# Reviewing a minibinder against a low molecular weight phosphotyrosine protein phosphatase

The binder, an 86-residue helical protein, covered a loop-rich surface on the low molecular weight phosphotyrosine protein phosphatase from Neoptera. This patch offered two tryptophans and a pair of adjacent tyrosines among polar and charged residues.

Target sequence: MLFCCVCEVHSNICRSPIAEGVFRKVVNDLNKGDLWDIDSAAIGGWHVGNPPDWRALDTMKKHNVPYDNTARQITKDDFNYYDYIFGMDEENMKSLNSKAPKGSKAKLLLFGNFDPEGDRIIRDPYYDSDSAGFEKCYHQSVRCSKGFLQQIEKGNV

Starting binder: SRELIIKSIKNHIIHASILLAVVLLKKKGNDKGIEKIKKLVEGEDPRLDKEIKKISEMNNEKEIDKKIKKVKDILSNAIKRLKEVL

Folding the sequences together gives this model.
């Protein structure tokens, strides 16, 4: 059983819900859903209990990605519960590394490092005027999910 | 659900409306008005706090006008989506 959390700094309403939903869908489509416990969170608590951004919800619905969670804040226990915690960008990685308890279990990884197209940063689309950034986040999440699973299969992570 | 997407749209409209007020005040040179808004909403959302600070520090009229158009587009698109779900 492997445990994975996708985390962003300011909120758990834009990028991390898409990445969580996509990763869950990818593992389920491979009939591997029972091997994974998947969640998402934010470092900050400002949006706890809020739904994802409406553009994230629309994007997930468009791509048949089931999603029914609301935002939560990451806890210190999460760093000992999850095997992997992903950040969406370099600011996320800096904050995750700062918050991780000394000697904690989780591997803190940049999700975009698993993109075979090399698009390492999943940018925060919150202040975009349209949904294109959310659509890009969806496609990045599909590639990164599959790329990560390939690295798991190879024993590289 | 429909209730969750409506809540999300309304939250986005509120944030975009605050930013529109701030950038319009900036265009008029009303720094006192910006500071009042900043104080009222401080701490509710760090992205909002960061955007208000960024607008308050703008010195270029073209940059301000571009920001006005962008915020108006954000607001217009969110209102359009809300009308679709109502």
């Amino acid at each position: 059983m492997l445990f994975c959390c996708v985390c962003e700094v300011h909120s758990n309403i834009c990028r991390s819900p898409i990445a969580e939903g996509v990763f869950r869908k990818v593992v389920n489509d491979l009939n591997k859903g029972d091997l994974w416990d998947i969640d998402s969170a934010a470092i900050g608590g400002w949006h706890v209990g809020n739904p994802p951004d409406w553009r994230a919800l629309d994007t997930m619905k468009k791509h048949n990605v089931p999603y029914d969670n609301t935002a939560r804040q990451i806890t210190k226990d999460d760093f000992n519960y999850y095997d992997y915690i992903f950040g969406m960008d370099e600011e996320n990685m800096k904050s995750l590394n700062s918050k991780a308890p000394k000697g904690s279990k989780a591997k803190l990884l940049l999700f975009g490092n698993f993109d075979p197209e090399g698009d390492r940063i999943i940018r925060d689309p919150y202040y975009d005027s349209d949904s294109a950034g959310f659509e890009k986040c969806y496609h990045q999440s599909v590639r990164c999910s599959k790329g990560f699973l390939q690295q798991i299969e190879k024993g590289n992570v | 659900s429909r209730e969750l997407i409506i809540k999300s749209i309304k939250n986005h409209i509120i944030h975009a409306s605050i930013l529109l007020a701030v950038v319009l005040l900036k265009k008029k040179g009303n720094d006192k008005g910006i500071e009042k808004i900043k104080k009222l909403v401080e701490g509710e959302d760090p992205r909002l706090d960061k955007e208000i600070k960024k607008i308050s520090e703008m010195n270029n009229e073209k940059e301000i006008d571009k920001k006005i158009k962008k915020v108006k587009d954000i607001l217009s698109n969110a209102i359009k989506r809300l009308k679709e779900v109502l």

Every structure here was computed, and every binding outcome was inferred from those models rather than measured. Each round made replacements in the template, the best binder so far, and was judged against it.

## Round 1: D45L/A78G

Binder D45 hydrogen-bonded to target H47, while A78 grazed target W54. The pair was predicted to be severely damaging. No reliable bound arrangement emerged; a lost hydrogen bond or a helix loosened by glycine may have been responsible.

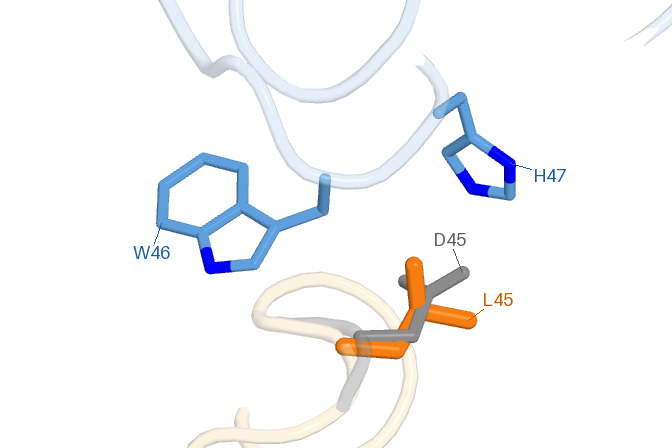
D45L near target W46 and H47, with the old side chain gray, the new one orange and target residues blue. Only one of the repeated predictions is pictured each time, with dashes for its possible hydrogen bonds; only those that persist from model to model count as bonds in the text.

## Round 2: P46V/R47K

Binder P46 rested on target H10 and W46; R47 contacted target H10, S11, Y126 and Y127 and formed a salt bridge with D124. The change was predicted to be neutral, and the template stayed. Valine kept proline's contacts and lysine kept the salt bridge, suggesting that similar chemistry sufficed.

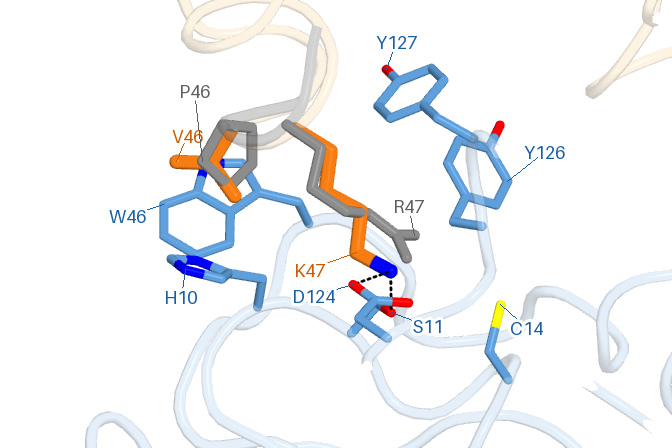
P46V/R47K among target H10, S11, W46, D124 and Y127.

## Round 3: L4M/I14A

Binder L4 lay against target P51, and I14 had no lasting target contact. The variant was a better predicted binder and became the template. M4 still met P51, while binder I5 and H12 lost packing against target W54, so the contacts did not explain the gain.

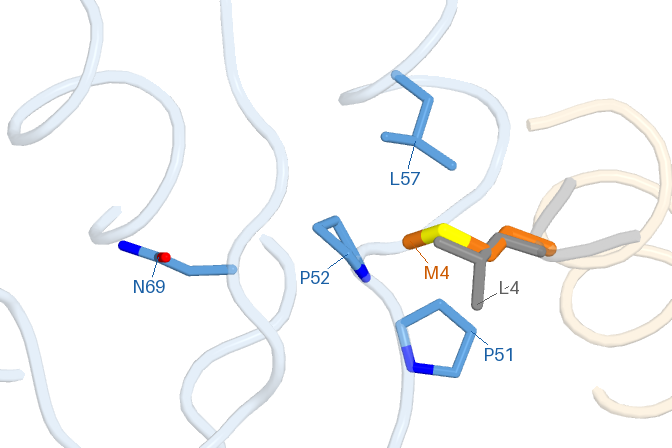
L4M near target P51, P52 and L57.

## Round 4: M4L/I74Y

Binder M4 touched target P51, and I74 leaned on target D128 and S129. These replacements were predicted to be deleterious. Leucine kept P51, while Y74 traded D128 for target Y127. Several first-helix contacts changed, perhaps because the bulky ring shifted the binder, though losing methionine could also have mattered.

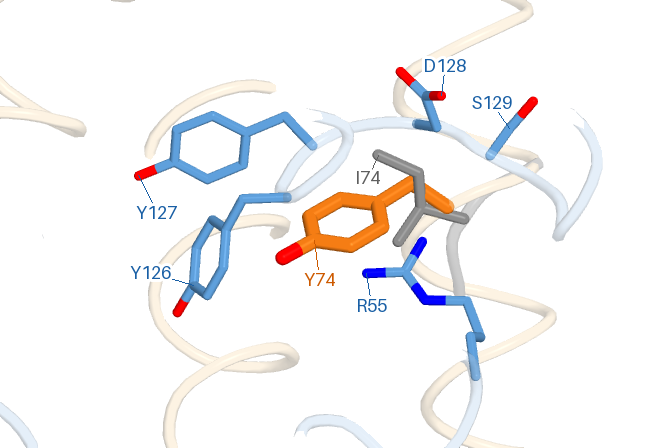
I74Y near target Y127, D128 and S129.

## Round 5: S8Y/A78M

Binder S8 hydrogen-bonded to the backbone of target P52 and W54, and A78 lay at the edge of W54. The result was a far poorer predicted binder. It had no dependable docking position, possibly because the larger side chains crowded W54.

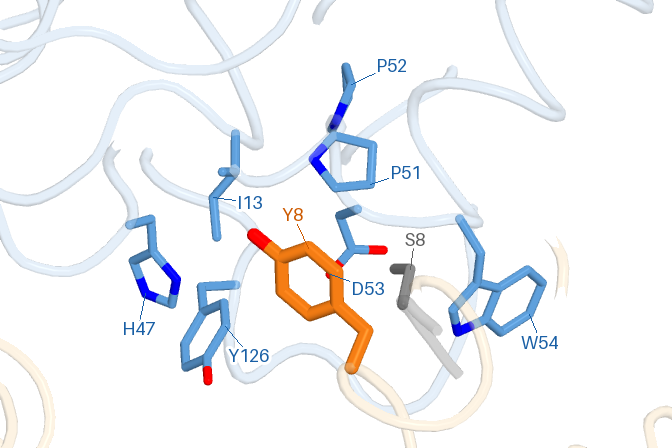
S8Y near target P52, D53 and W54.

## Round 6: S8K/N77S

Both binder residues hydrogen-bonded to target backbone, S8 at P52 and W54, and N77 at S129. Replacing them was predicted to be strongly deleterious. The binder could not be placed reliably; lysine was probably too long to mimic serine, and S77 may have fallen short.

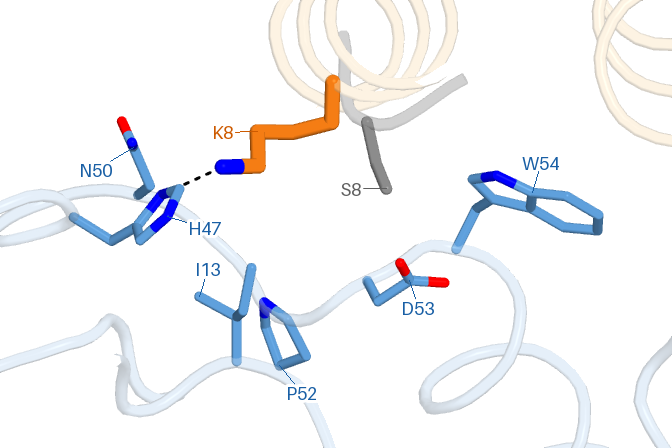
S8K near target P52, D53 and W54.

## Round 7: H12Y/I74T

Binder H12 hydrogen-bonded to target W54 and R55 and touched Y126; I74 contacted target D128 and S129. This gave a poorer predicted binder. Y12 rested against R55 and Y126 without those hydrogen bonds, and T74 reached only S129. Either loss could have contributed.

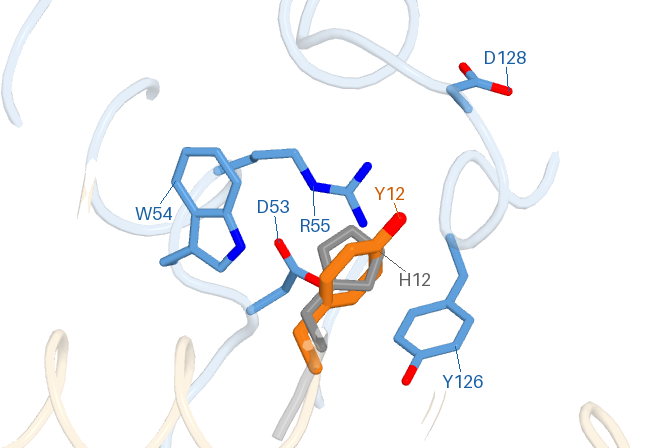
H12Y among target W54, R55 and Y126.

## Round 8: H15V/R81D

Binder H15 hydrogen-bonded to target Y126, while R81 lay on target W54 and paired with D58. The combination was predicted to be very damaging. V15 touched target Y127 instead, and D81 hydrogen-bonded to W54 as binder H12 lost that bond. Reversing the charge removed the salt bridge and plausibly repelled D58.

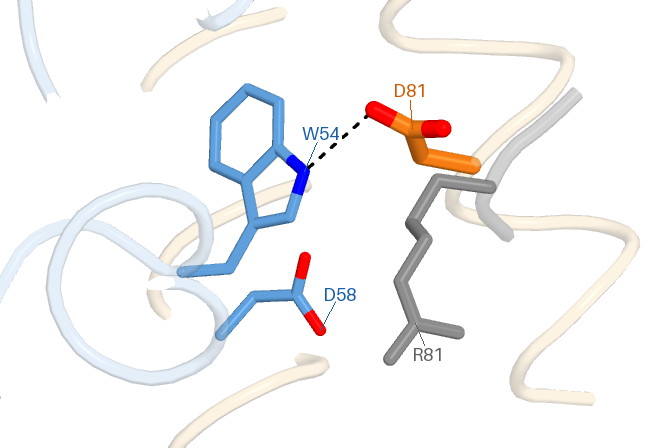
R81D beside target W54 and D58.

## Round 9: D73K/A78L

In the binder's fourth helix, D73 and A78 only brushed target S129 and W54, respectively. The variant was a much poorer predicted binder. No trustworthy complex formed, as with glycine or methionine at 78. Alanine may have combined small size with helix stability, but it was never replaced alone.

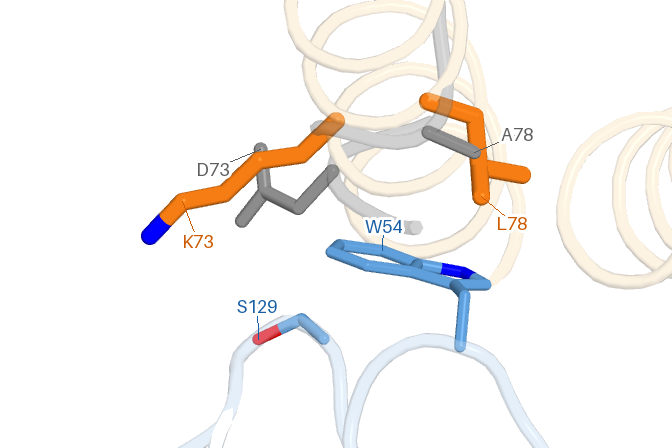
D73K/A78L near target S129 and W54.

## Round 10: G43P/R47P

Binder G43 skimmed target W46. In this template, R47 contacted target H10, H47, Y126 and Y127, without the D124 salt bridge. The prolines were predicted to be beneficial and were carried forward. P47 settled on target H10 and W46, while P43 made no persistent contact. Stiffening the loop and the start of the third helix may have helped.

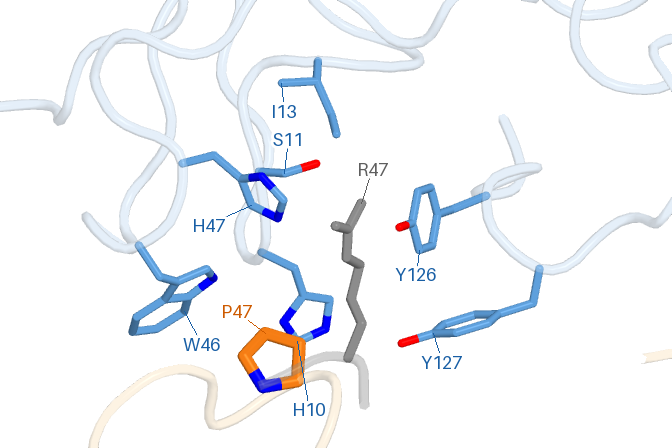
R47P among target H10, W46, Y126 and Y127.

## Round 11: H12Y/P47L

Binder H12 engaged target W54, R55 and Y126, and P47 touched target H10 and W46. The pair was predicted to be highly deleterious. Y12 hydrogen-bonded to R55 and the target's D128 backbone but not to W54, and L47 lost W46. Both tyrosine variants lacked the W54 bond, suggesting that histidine fitted better.

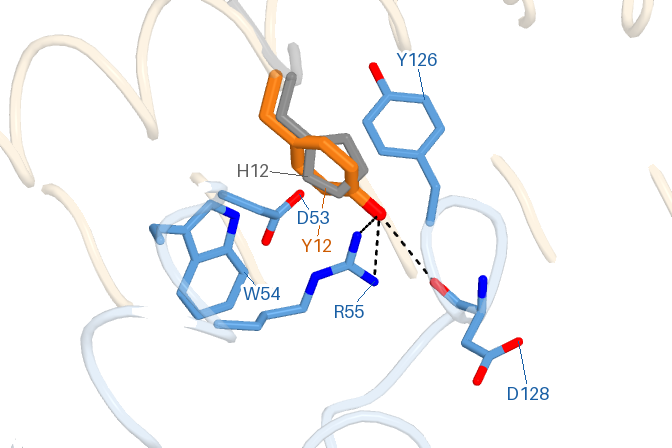
H12Y near target W54, R55, Y126 and D128.

## Round 12: H15S/D45E

Binder H15 lay against target Y126 and hydrogen-bonded to it; D45 scarcely reached target W46. A poorer predicted binder resulted. Both new side chains made only glancing contacts, and serine was probably too short to stand in for the histidine ring.

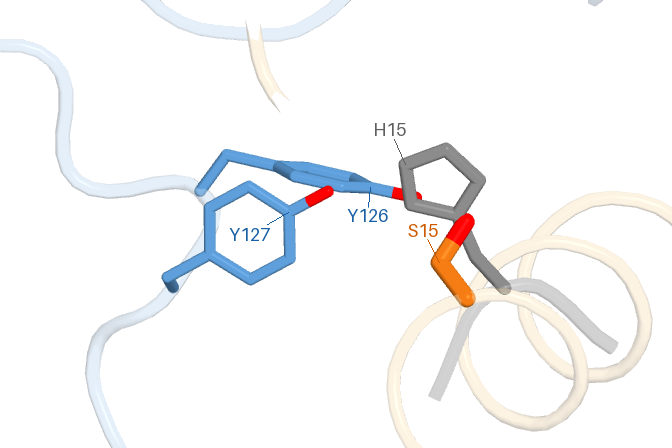
H15S beside target Y126 and Y127.

## Round 13: M4E/E51N

Binder M4 sat on target P51, and binder E51 on target Y127. The replacements were predicted to be severely damaging. Both contacts survived, although binder H15 lost its packing against target Y126. A charge beside nonpolar P51 may have been costly, but the contacts hardly explained so large a drop.

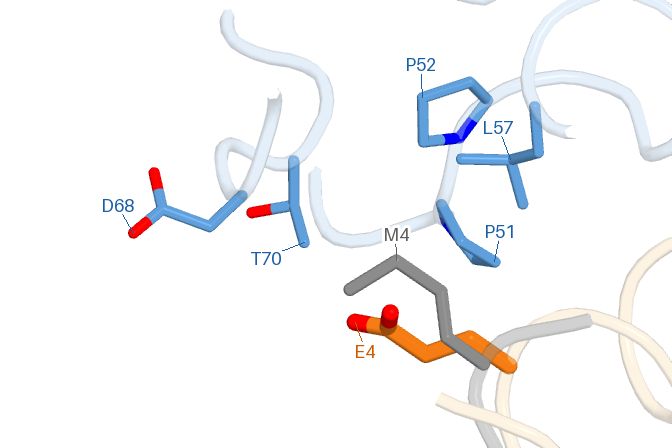
M4E near target P51, L57 and D68.

## Round 14: E51K/D73E

Binder E51 contacted target Y127, while D73 grazed target S129. These changes were predicted to be tolerated, without improving on the template, and were not kept. E73 gained a hydrogen bond to S129. K51 still met Y127, suggesting that side-chain length mattered more there than charge sign.

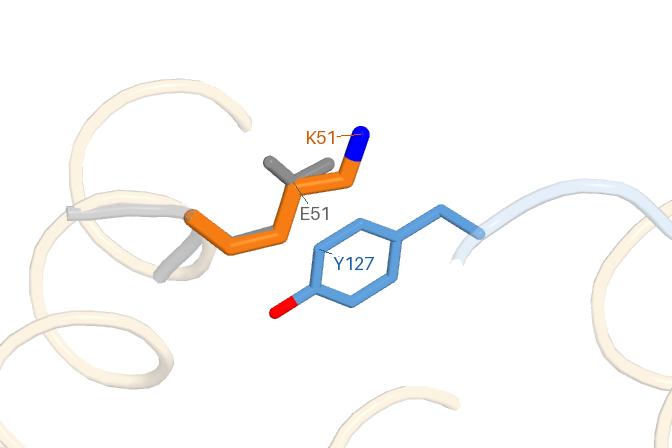
E51K beside target Y127.

## Round 15: D45W/E51L

Binder D45 lay at the fringe of target W46, and E51 against target Y127. The variant was a poorer predicted binder. W45 rested on W46 and L51 kept Y127, so the contacts gave no clear cause; exposing hydrophobic side chains to solvent was one possibility.

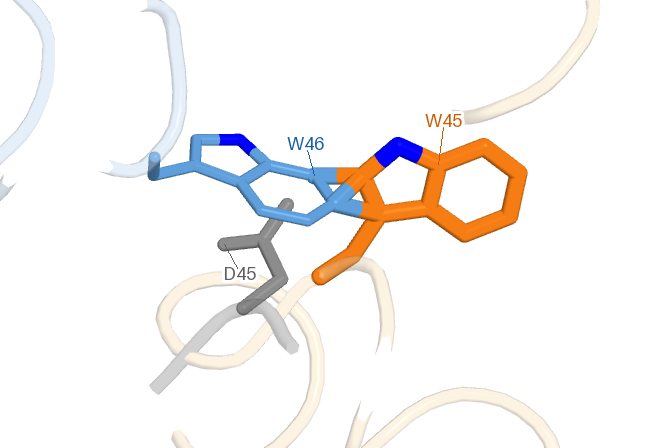
D45W beside target W46.

## Round 16: M4Q/P47R

Binder M4 touched target P51, and P47 touched target H10 and W46. The pair was predicted to be deleterious. R47 recovered its bonds to target S11 and D124, and Q4 kept P51, but binder H15 lost packing against target Y126. As in round 13, a polar residue at position 4 may have been unfavorable.

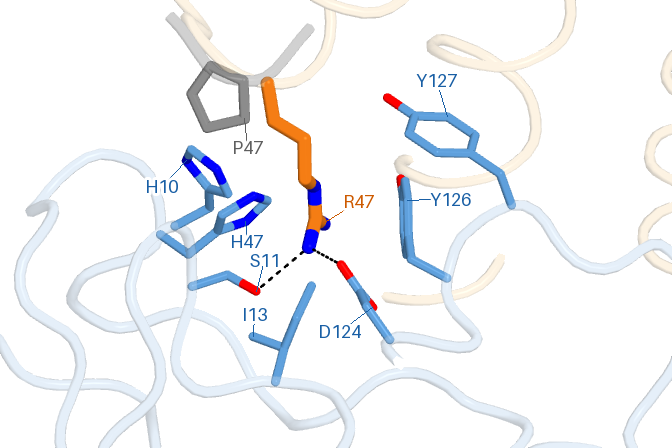
P47R among target H10, S11, D124 and Y127.

## Round 17: A16I/P47R

Binder A16 had no sustained target contact, while P47 rested on target H10 and W46. The combination was predicted to be advantageous and became the template. R47 bonded to target S11, D124 and Y127. Binder I16 and I74 now also met Y127, and H15 hydrogen-bonded to it. The contrast with round 16 suggested that arginine's value depended on its surroundings, here a more enclosed Y127.

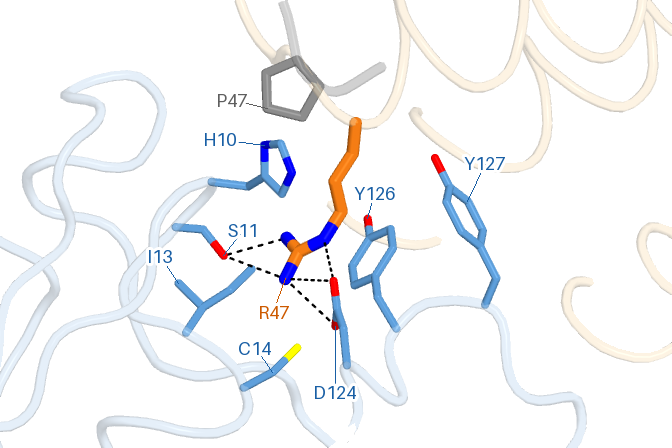
P47R among target S11, D124, Y126 and Y127.

## Round 18: I16L/E51D

Binder I16 and E51 both lay against target Y127. Replacing them was predicted to be damaging. D51 gained a hydrogen bond to Y127, but binder L16, L19 and I74 all lacked steady contact with it. The new bond apparently could not offset the lost nonpolar packing.

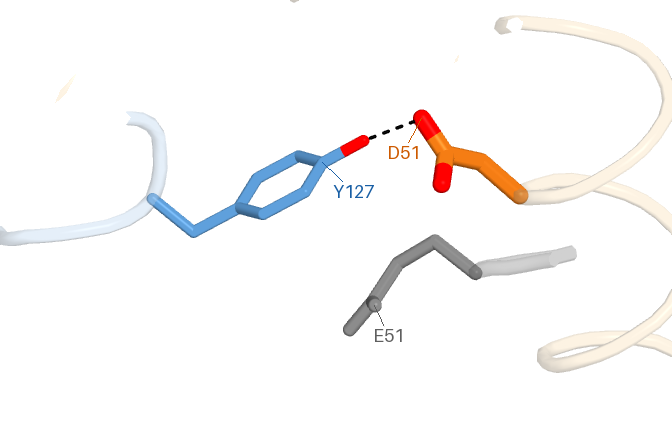
E51D beside target Y127.

## The final template: L4M/I14A/A16I/G43P

The round 17 design was the best overall, a far better predicted binder than the start, with a confidently modelled interface. Position 47 had returned to its original arginine.

Final binder: SREMIIKSIKNHIAHISILLAVVLLKKKGNDKGIEKIKKLVEPEDPRLDKEIKKISEMNNEKEIDKKIKKVKDILSNAIKRLKEVL

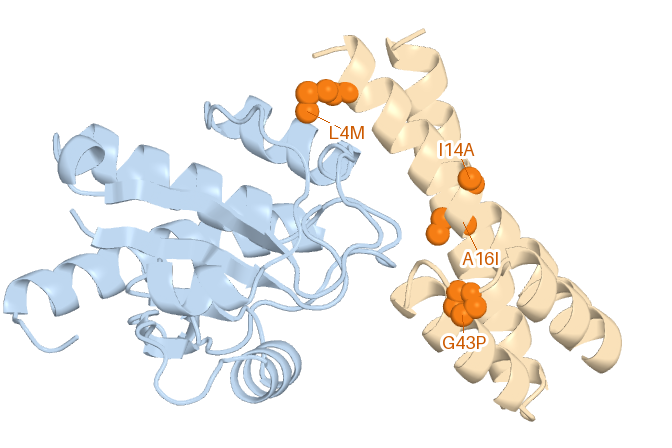
The final complex, with the target pale blue, the binder pale orange and side chains differing from the start as orange spheres.

## What this target wanted

Because replacements came in pairs, preferences at single positions remained inferences.

Around target W54, the predictions favored a close fit: small S8 bonding to the target backbone, H12 bonding to W54 and R55, and compact A78. Binder I5 and I9 supplied nonpolar packing, positively charged R81 paired with target D58, and methionine was favored at position 4 against target P51.

Around target Y126 and Y127, they favored the binder's H15 ring and aliphatic I16, L19 and I74, with a long glutamate or lysine at 51 and N77 bonding to the backbone of target S129. Binder R47 linked this patch to target S11 and D124, although lysine and proline each served in another context. Proline or valine at binder position 46 covered target H10 and W46.

The predictions argued against bulky residues at binder positions 8 and 78, glycine at 78, tyrosine at 12, smaller residues at 15, polar residues at 4 and an acid at 81. An added hydrogen bond or salt bridge did not reliably improve predicted binding, especially when packing around the target's tyrosines was lost.